# Nanobody variants against a Cohnella S-layer homology protein

The target is an S-layer homology domain-containing protein from Cohnella.

Target sequence: MTREQLREQLVVLLYRYVQHNNRDITVTGDLSGFTDKDKIYDWANGSMKWAVGKGLISGIGNEMLDPSGTATRAEIAAILMRFLIGQDFI

Starting nanobody, numbered sequentially along the chain: QVQLVESGGGLVQAGGSLRLSCAASGSISNAIAIGWYRQAPGKQRELVAAIAIFDIIVYADSVKGRFTLSRDNAKNTVYLQMNSLKPEDTAVYYCNVKDNRDYWGQGTQVTVSS

The predicted pose of the binder on its target:
């Protein structure tokens, strides 16, 4: 496994797990406040909206999501922790 | 379909140690997360520790420094070493594998007496 992980790839992976386990995928967050929302690949757009709506991600500051940016291990761990702790995902 | 069998629970005095094991009937190497949850009477099931994708291990704050999670992929088994046990660690401990589906063991009772 490489050192690089794209933020939107992690989100898509978690979204697919939730979908396959018949959990709530209907929540959608508002991306209109993020200046780089157009940088989200088409295949990740729904998943990113879902993740924002669920509170798994909230941006990197300066009204940016940085969807194709490399996440640090600390950022990945924080997202995974929120996912694993969340009662919606147990 | 994966079946999970927990073992290693029991009664122990505060300050003591226990080692929980979870043997899986199939490969767990590609799971999103593998680990342990616990549920005390009257409480919701809560995360204890998990090994997730990218070899990231997460621990609940209440167990950090006292519990260690490890895995043996050849045996399809995960282990939870629990040291410095406290009465508040008393709960049923459930093995969980998050793969294409969510799999749970039957649970093993851990009781820590003061």
């Amino acid at each position: 496994m490489t050192r690089e992980q794209l933020r939107e790839q992690l989100v898509v992976l978690l979204y697919r797990y939730v979908q396959h386990n018949n959990r709530d995928i209907t929540v959608t967050g508002d991306l209109s406040g993020f200046t780089d929302k157009d940088k989200i690949y088409d295949w990740a757009n729904g998943s990113m909206k879902w993740a924002v709506g669920k509170g798994l991600i909230s941006g990197i500051g300066n009204e940016m999501l940085d969807p194709s940016g490399t996440a640090t291990r600390a950022e990945i761990a924080a997202i995974l922790m929120r996912f694993l702790i969340g009662q919606d995902f147990i | 379909q994966v079946q999970l069998v927990e073992s290693g629970g029991g009664l122990v005095q505060a300050g003591g140690s226990l080692r929980l094991s979870c043997a899986a009937s199939g490969s767990i190497s590609n799971a999103i997360a593998i680990g342990w949850y616990r549920q005390a009477p009257g409480k919701q099931r809560e995360l204890v520790a998990a090994i997730a994708i990218f070899d990231i291990i997460v621990y609940a704050d209440s167990v950090k420094g006292r519990f260690t999670l490890s895995r043996d992929n050849a045996k399809n088994t995960v282990y939870l070493q629990m040291n410095s046990l406290k009465p508040e660690d008393t709960a049923v401990y459930y093995c969980n594998v998050k793969d294409n589906r969510d799999y749970w063991g039957q649970g093993t009772q851990v009781t820590v007496s003061s």

All structures and effects on binding are computed predictions, not measurements.

## 1. I32T/D55E/Y59W

Binder Ile32, in CDR1, packs against target Tyr17, while CDR2 residues Asp55 and Tyr59 graze target Arg73 and Met81. Set against the starting design, this variant is a weaker predicted binder. Glu55 gains a backbone hydrogen bond to Arg73 and Trp59 stays peripheral, but Thr32 only brushes target Leu14. Lost packing on Tyr17 may contribute.

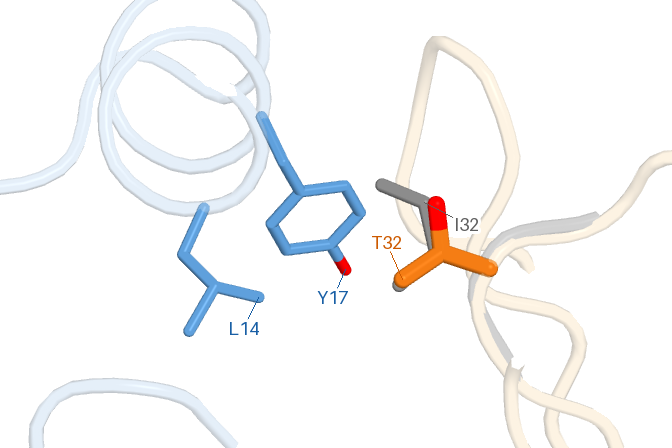
I32T beside target Leu14 and Tyr17, with the old side chain gray, the new one orange and target residues blue. Here and below, any dashes link polar atoms that lie close in one sampled model; a bond that most other predictions lack is treated as absent in the text.

## 2. A52D/I56L/Y59D

In CDR2, Ile56 rests on target Ile76, Ala77 and Leu80, while Ala52 and Tyr59 skim Leu80 and Met81. Next to the incumbent, still the starting design, the variant is predicted to bind far worse. No reliable pose emerges. Carboxylates near this hydrophobic surface may be costly to desolvate.

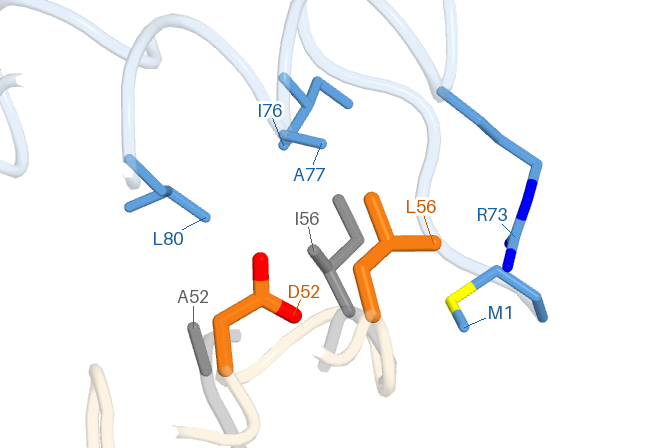
I56L and A52D with target Ile76, Ala77 and Leu80.

## 3. K98R/D99Q/D102N

In CDR3, Lys98 lies against target Tyr17 and Leu84 and hydrogen-bonds to the Phe89 backbone. Asp99 grazes target Tyr17 and Asn21; Asp102 hydrogen-bonds to both and forms a salt bridge with Arg23. These swaps yield a predicted equivalent of the incumbent and are not kept. Arg98 preserves the lysine's contacts and adds target Phe83, Gln99 stays marginal, and Asn102 retains only the backbone bond to Asn21. The salt bridge appears dispensable, although arginine could be compensating.

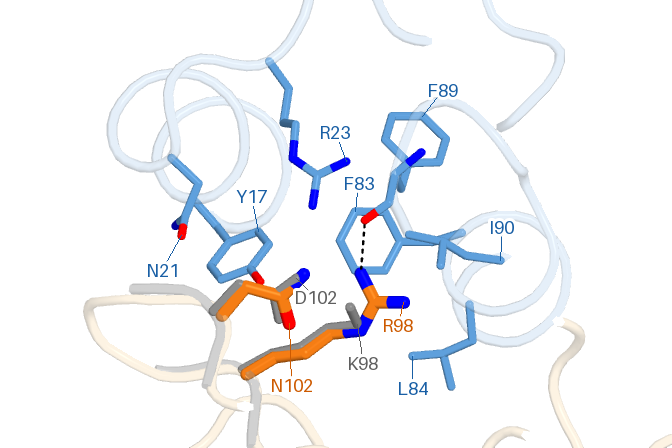
K98R and D102N with target Tyr17, Asn21, Arg23 and Phe83.

## 4. A52V/F54G/K98I

Binder Ala52 sits near target Leu80, and Lys98 spans Tyr17, Leu84 and Phe89. Phe54, in CDR2, packs against target Gln5 and Ile76, with a backbone hydrogen bond to Arg73. The variant is a much weaker predicted binder than the incumbent. It has no dependable pose, possibly because removing the ring and the lysine amine weakens separate anchors at once.

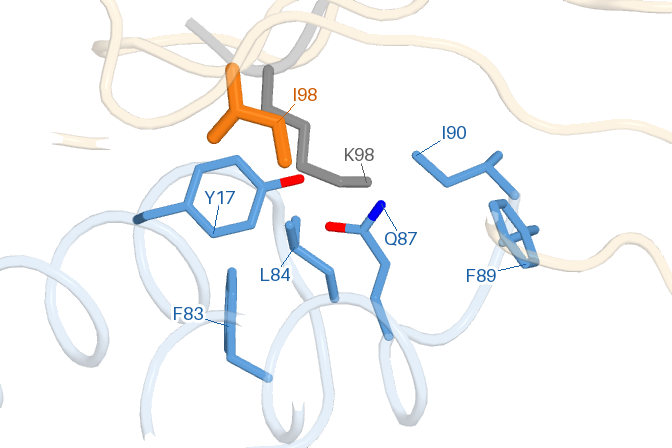
K98I with target Tyr17, Leu84 and Phe89.

## 5. F54H

Binder Phe54 meets both polar Gln5 and nonpolar Ile76 on the target. Next to the incumbent, the variant is predicted to bind better, and it becomes the new incumbent. His54 keeps the Ile76 packing and the backbone bond to Arg73, adds packing on target Arg3 and hydrogen-bonds to Gln5, although binder Ile56 loses Leu80. Imidazole probably suits this mixed surface because it offers both a flat ring and hydrogen-bonding nitrogens.

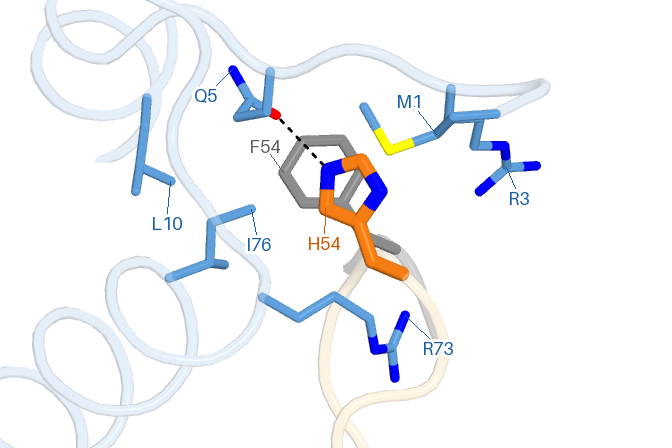
F54H with target Arg3, Gln5, Arg73 and Ile76.

## 6. H54D/D55Q/R101Q

Binder His54 engages target Arg3, Gln5, Arg73 and Ile76. Asp55 grazes Arg73, and CDR3 Arg101 skims target Tyr17, His20 and Asn21. The swaps yield a looser predicted binder. Asp54 forms a salt bridge with Arg73 but gives up Gln5 and Ile76, while both glutamines remain marginal. Charge pairing seems not to replace the ring's contacts.

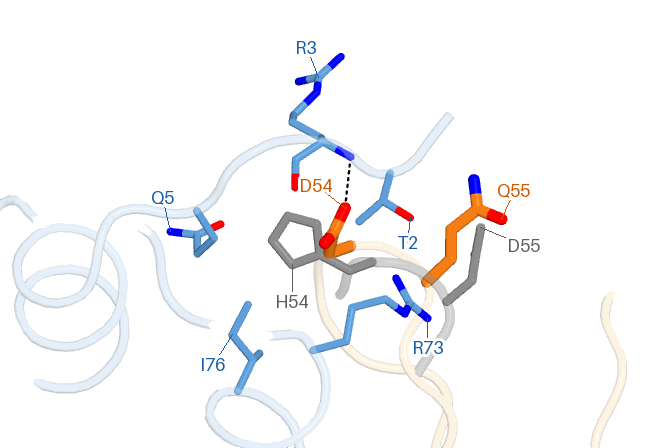
H54D and D55Q with target Arg3, Gln5, Arg73 and Ile76.

## 7. I32V/I53M/K98L

In the incumbent, Ile32 covers target Leu13 and Tyr17, and CDR2 Ile53 contacts Leu80. Lys98 packs against target Tyr17 and Leu84 and hydrogen-bonds to Tyr17 and the Phe89 backbone. This variant is a far weaker predicted binder. Val32 only brushes target Leu14, Met53 shifts to Leu10 and Leu13, and Leu98 keeps just the Tyr17 packing. Binder framework residues Gln44 and Arg45 also release target Gln87, suggesting that the loosening spreads beyond the swaps.

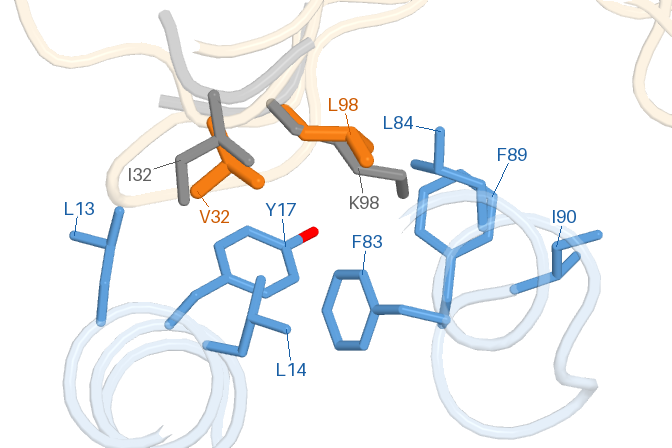
K98L and I32V with target Leu13, Tyr17, Leu84 and Phe89.

## 8. N100S

Asn100, in CDR3, makes backbone hydrogen bonds with target His20 and Asn21. The variant is predicted to bind as well as the incumbent, which stays. Ser100 makes the same bonds, so these probably depend little on the asparagine side chain.

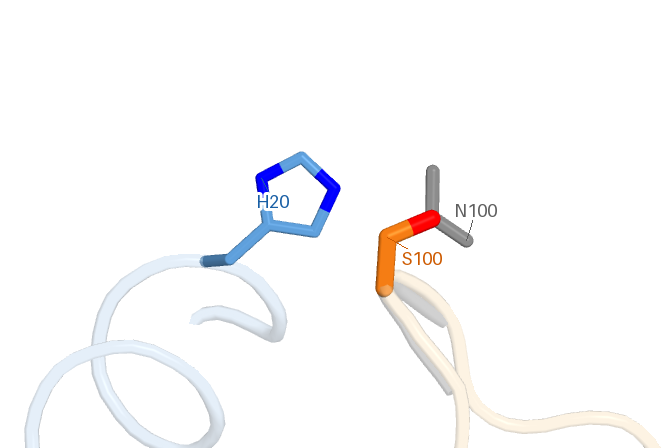
N100S beside target His20.

## 9. I32Y/A33S/I53R

Binder Ile32 contacts target Leu13 and Tyr17, CDR1 Ala33 contacts Leu84, and Ile53 contacts Leu80. The swaps yield a much looser predicted binder. The nanobody adopts a different pose, with Tyr32 on target Tyr41, Ser33 near Tyr41 and Trp43, and Arg53 hydrogen-bonded to Tyr41 and Ser68. The original hydrophobic site may not accommodate the added bulk and charge.

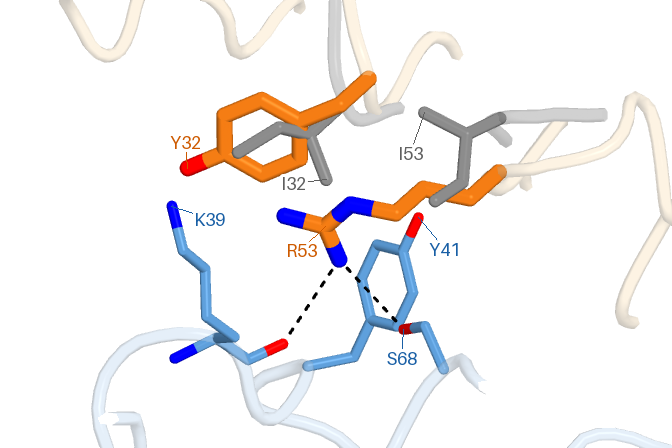
I53R and I32Y with target Tyr41 and Ser68, the old binder laid onto the new pose.

## 10. I32T/I53T/D102F

Binder Ile32 and Ile53 cover target Leu13, Tyr17 and Leu80, while Asp102 makes polar contacts with Tyr17, Asn21 and Arg23. Set against the incumbent, the variant is a far weaker predicted binder. No credible pose results. Threonines offer less nonpolar surface and phenylalanine lacks a polar group, so both regions plausibly suffer.

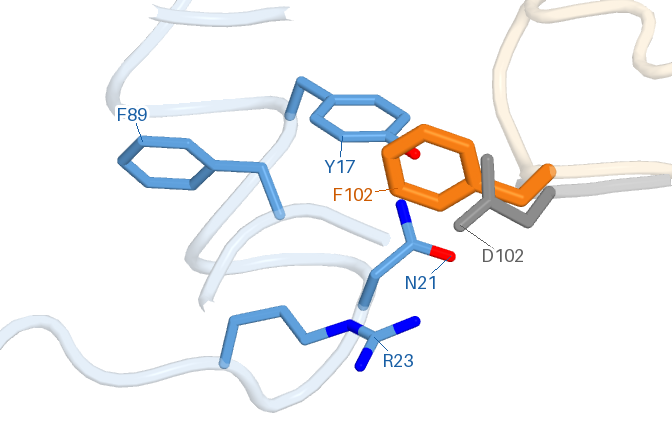
D102F with target Tyr17, Asn21 and Arg23, the variant laid onto the earlier design's pose.

## 11. H54F/K98P/D102N

The binder's His54 hydrogen-bonds to target Gln5, Lys98 to Tyr17 and Phe89, and Asp102 to Tyr17 and Asn21. The variant is predicted to bind worse than the incumbent. Phe54 loses the Gln5 bond, Pro98 packs against Phe89 with a backbone bond to Tyr17, and Asn102 merely grazes target Arg23. Binder Tyr37 also loses its bond to the target Leu84 backbone. Reversing F54H probably explains part of the decline.

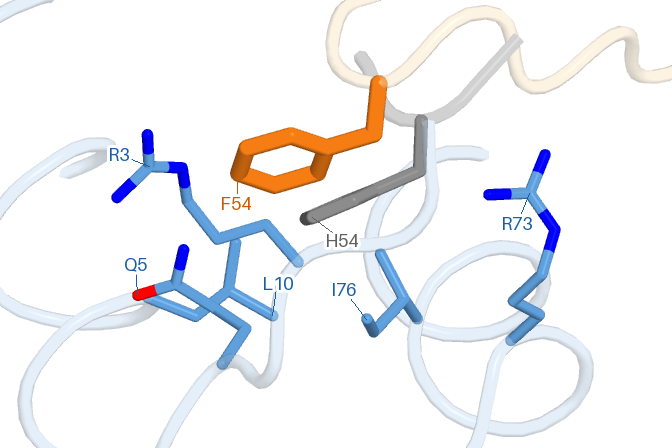
H54F with target Arg3, Gln5, Arg73 and Ile76.

## 12. H54N/I56N/K98R

Binder His54 and Ile56 share target Ile76, with Ile56 also on Ala77, and Lys98 reaches Tyr17, Leu84 and Phe89. The swaps yield a far looser predicted binder. Asn54 holds only Gln5, Asn56 moves to target Leu80, and Arg98 packs against Leu84 and Phe89 without its predecessor's hydrogen bonds. Since variant 3 tolerates Arg98, uncovering Ile76 is the likelier cause.

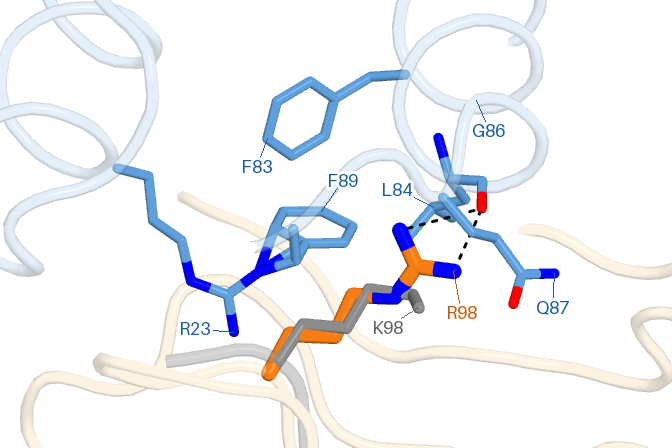
K98R with target Leu84 and Phe89, the old binder laid onto the new pose.

## 13. I34V/R101G/D102N

Ile34, in CDR1, has no persistent target contact, and Arg101 only skims target Tyr17, His20 and Asn21. Binder Asp102 bonds to Tyr17, Asn21 and Arg23. The variant is a stronger predicted binder than the incumbent and replaces it. Val34 and Gly101 make no firm contacts. Asn102 loses the salt bridge but keeps both hydrogen bonds and packs against Tyr17. D102N also occurs in variants 3 and 11 without a gain, so the combination may matter, perhaps through glycine letting the loop settle.

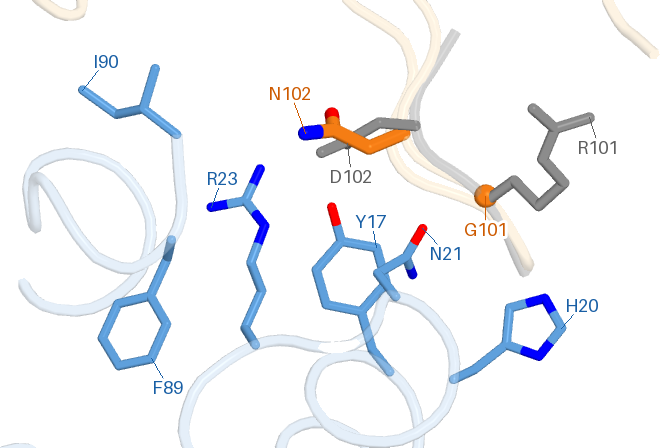
D102N and R101G with target Tyr17, His20, Asn21 and Arg23.

## 14. I56Q/D99N/N102Q

Binder Ile56 rests on target Ile76 and Ala77, Asp99 grazes Tyr17, and Asn102 hydrogen-bonds to Tyr17 and Asn21. Next to the incumbent, the variant is predicted to bind worse. Gln56 adds packing on target Leu80 and a bond to the Arg73 backbone, but binder His54 loses its own Arg73 bond. Asn99 stays marginal, and Gln102 drops the Tyr17 hydrogen bond. The longer amides may disturb their neighbors' fit.

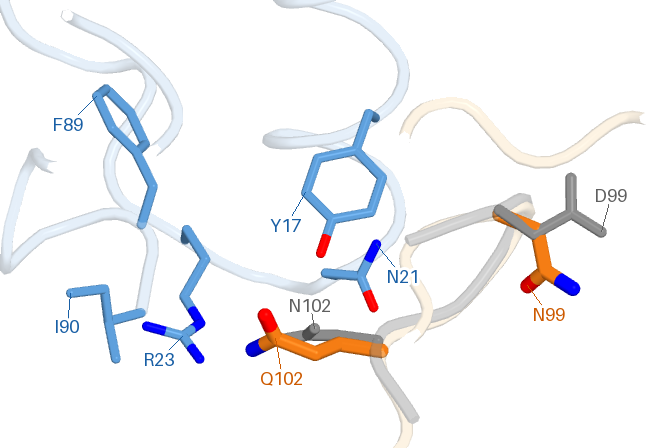
N102Q and D99N with target Tyr17 and Asn21.

## 15. I32F/I56R/G101T

Binder Ile32 covers target Leu13 and Tyr17, Ile56 covers Ile76 and Ala77, and Gly101 lies near His20. The swaps yield a much looser predicted binder. No trustworthy pose emerges. As in variant 9, an aromatic ring at binder position 32 and an arginine facing hydrophobic residues are plausible liabilities.

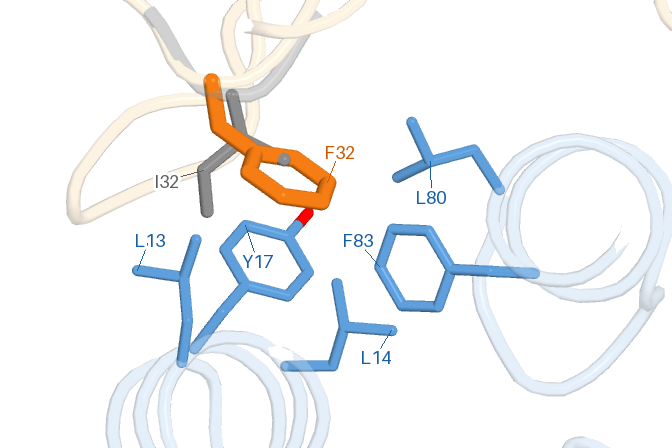
I32F with target Leu13 and Tyr17, the variant laid onto the earlier design's pose.

## 16. A33S/A52V/D99E

Binder Ala33 packs against target Leu84, while Ala52 and Asp99 barely reach Leu80 and Tyr17. The variant is a stronger predicted binder and becomes the incumbent. Ser33 keeps Leu84, Glu99 stays marginal, and Val52 now packs against Leu80. Binder Ile53 shifts from Leu80 to Ile76, which His54 releases, and Asn102 loses its Tyr17 hydrogen bond. Valine may fill a hydrophobic gap, though its effect is not isolated. The losses with A52V in variant 4 and A33S in variant 9 may reflect their partner swaps.

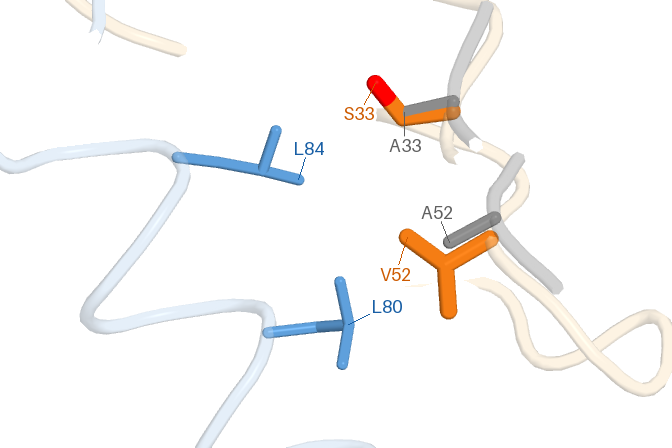
A33S and A52V with target Leu80 and Leu84.

## 17. I32V/Y59F/G101S

Binder Ile32 packs against target Leu13 and Tyr17, while Tyr59 skims Met81 and Gly101 skims Tyr17, His20 and Asn21. The variant is predicted to bind far worse than the incumbent. Phe59 and Ser101 remain peripheral, but Val32 has no lasting contact, and binder Ser33, Ile53 and His54 each lose packing. Valine may be too short to hold CDR1 against the target helix.

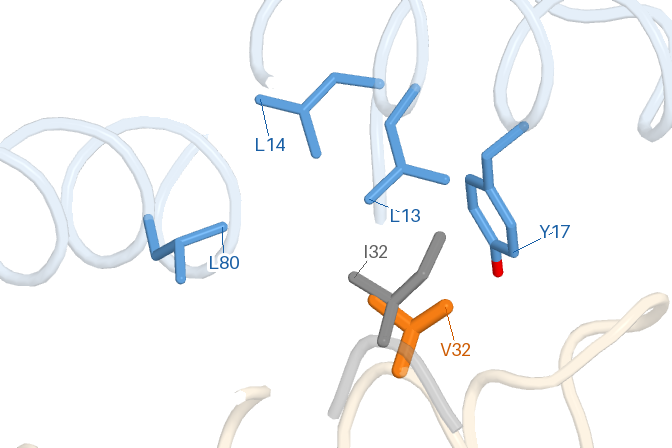
I32V with target Leu13, Leu14 and Tyr17.

## 18. Y59H/E99D/N102V

Binder Tyr59 and Glu99 graze target Met81 and Tyr17, and Asn102 makes a backbone hydrogen bond to Asn21. The swaps yield a far looser predicted binder. His59 stays marginal, Asp99 gains a backbone bond to Tyr17, and Val102 trades Asn21 for packing on target Phe89. Binder Ile32 and Ile53 both lose target Leu13, suggesting that a rearranged CDR3 unsettles the other loops.

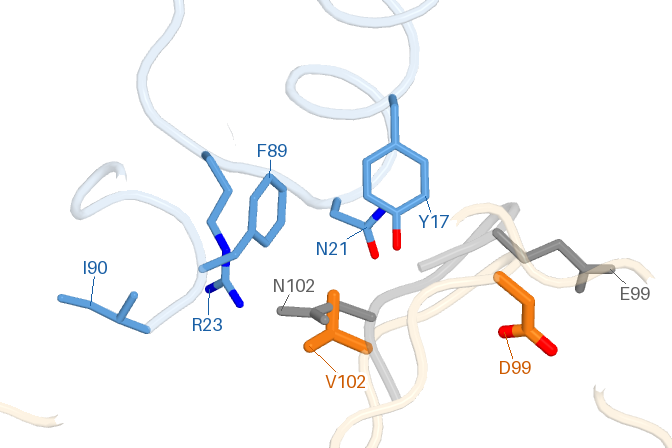
N102V and E99D with target Tyr17, Asn21 and Phe89.

## Final design and target preferences

Variant 16 is the best overall and is predicted to bind far better than the start, with a confidently modelled interface. It carries A33S/I34V/A52V/F54H/D99E/R101G/D102N.

Final sequence: QVQLVESGGGLVQAGGSLRLSCAASGSISNAISVGWYRQAPGKQRELVAAIVIHDIIVYADSVKGRFTLSRDNAKNTVYLQMNSLKPEDTAVYYCNVKENGNYWGQGTQVTVSS

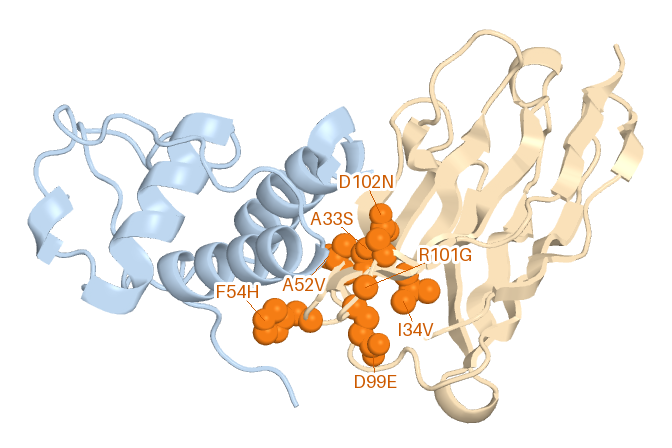
The final complex, with the target pale blue, the binder pale orange and side chains that differ from the start as orange spheres.

The predictions favor aliphatic side chains over the target's hydrophobic helices: binder Ile32 on Leu13 and Tyr17, Val52 on Leu80, Ile53 on Leu13 and Ile76, and Ile56 and Val58 around Ala77. A small residue at binder position 33 meets target Leu84. Framework Tyr37, Gln44, Leu47 and Trp104, never varied, extend the interface from target Met81 to Ile90.

At the polar edges, the predictions favor binder His54 against target Arg3 and Gln5, the only gain traced to a single swap. Position 98 suits a long cationic side chain that packs against target Tyr17 and Leu84 while bonding to the Phe89 backbone. Binder Asn100 or Ser100, with Asn102, supports backbone bonds to target Asn21, and a salt bridge to Arg23 appears unnecessary.

The predictions disfavor replacing binder Ile32, Ile53 or Ile56, removing the ring at 54, and placing nonpolar residues at 98 or 102. Every variant that alters binder Tyr59 also fares worse, which its faint contact does not explain. All these cautions rest on combined swaps, so individual contributions remain uncertain.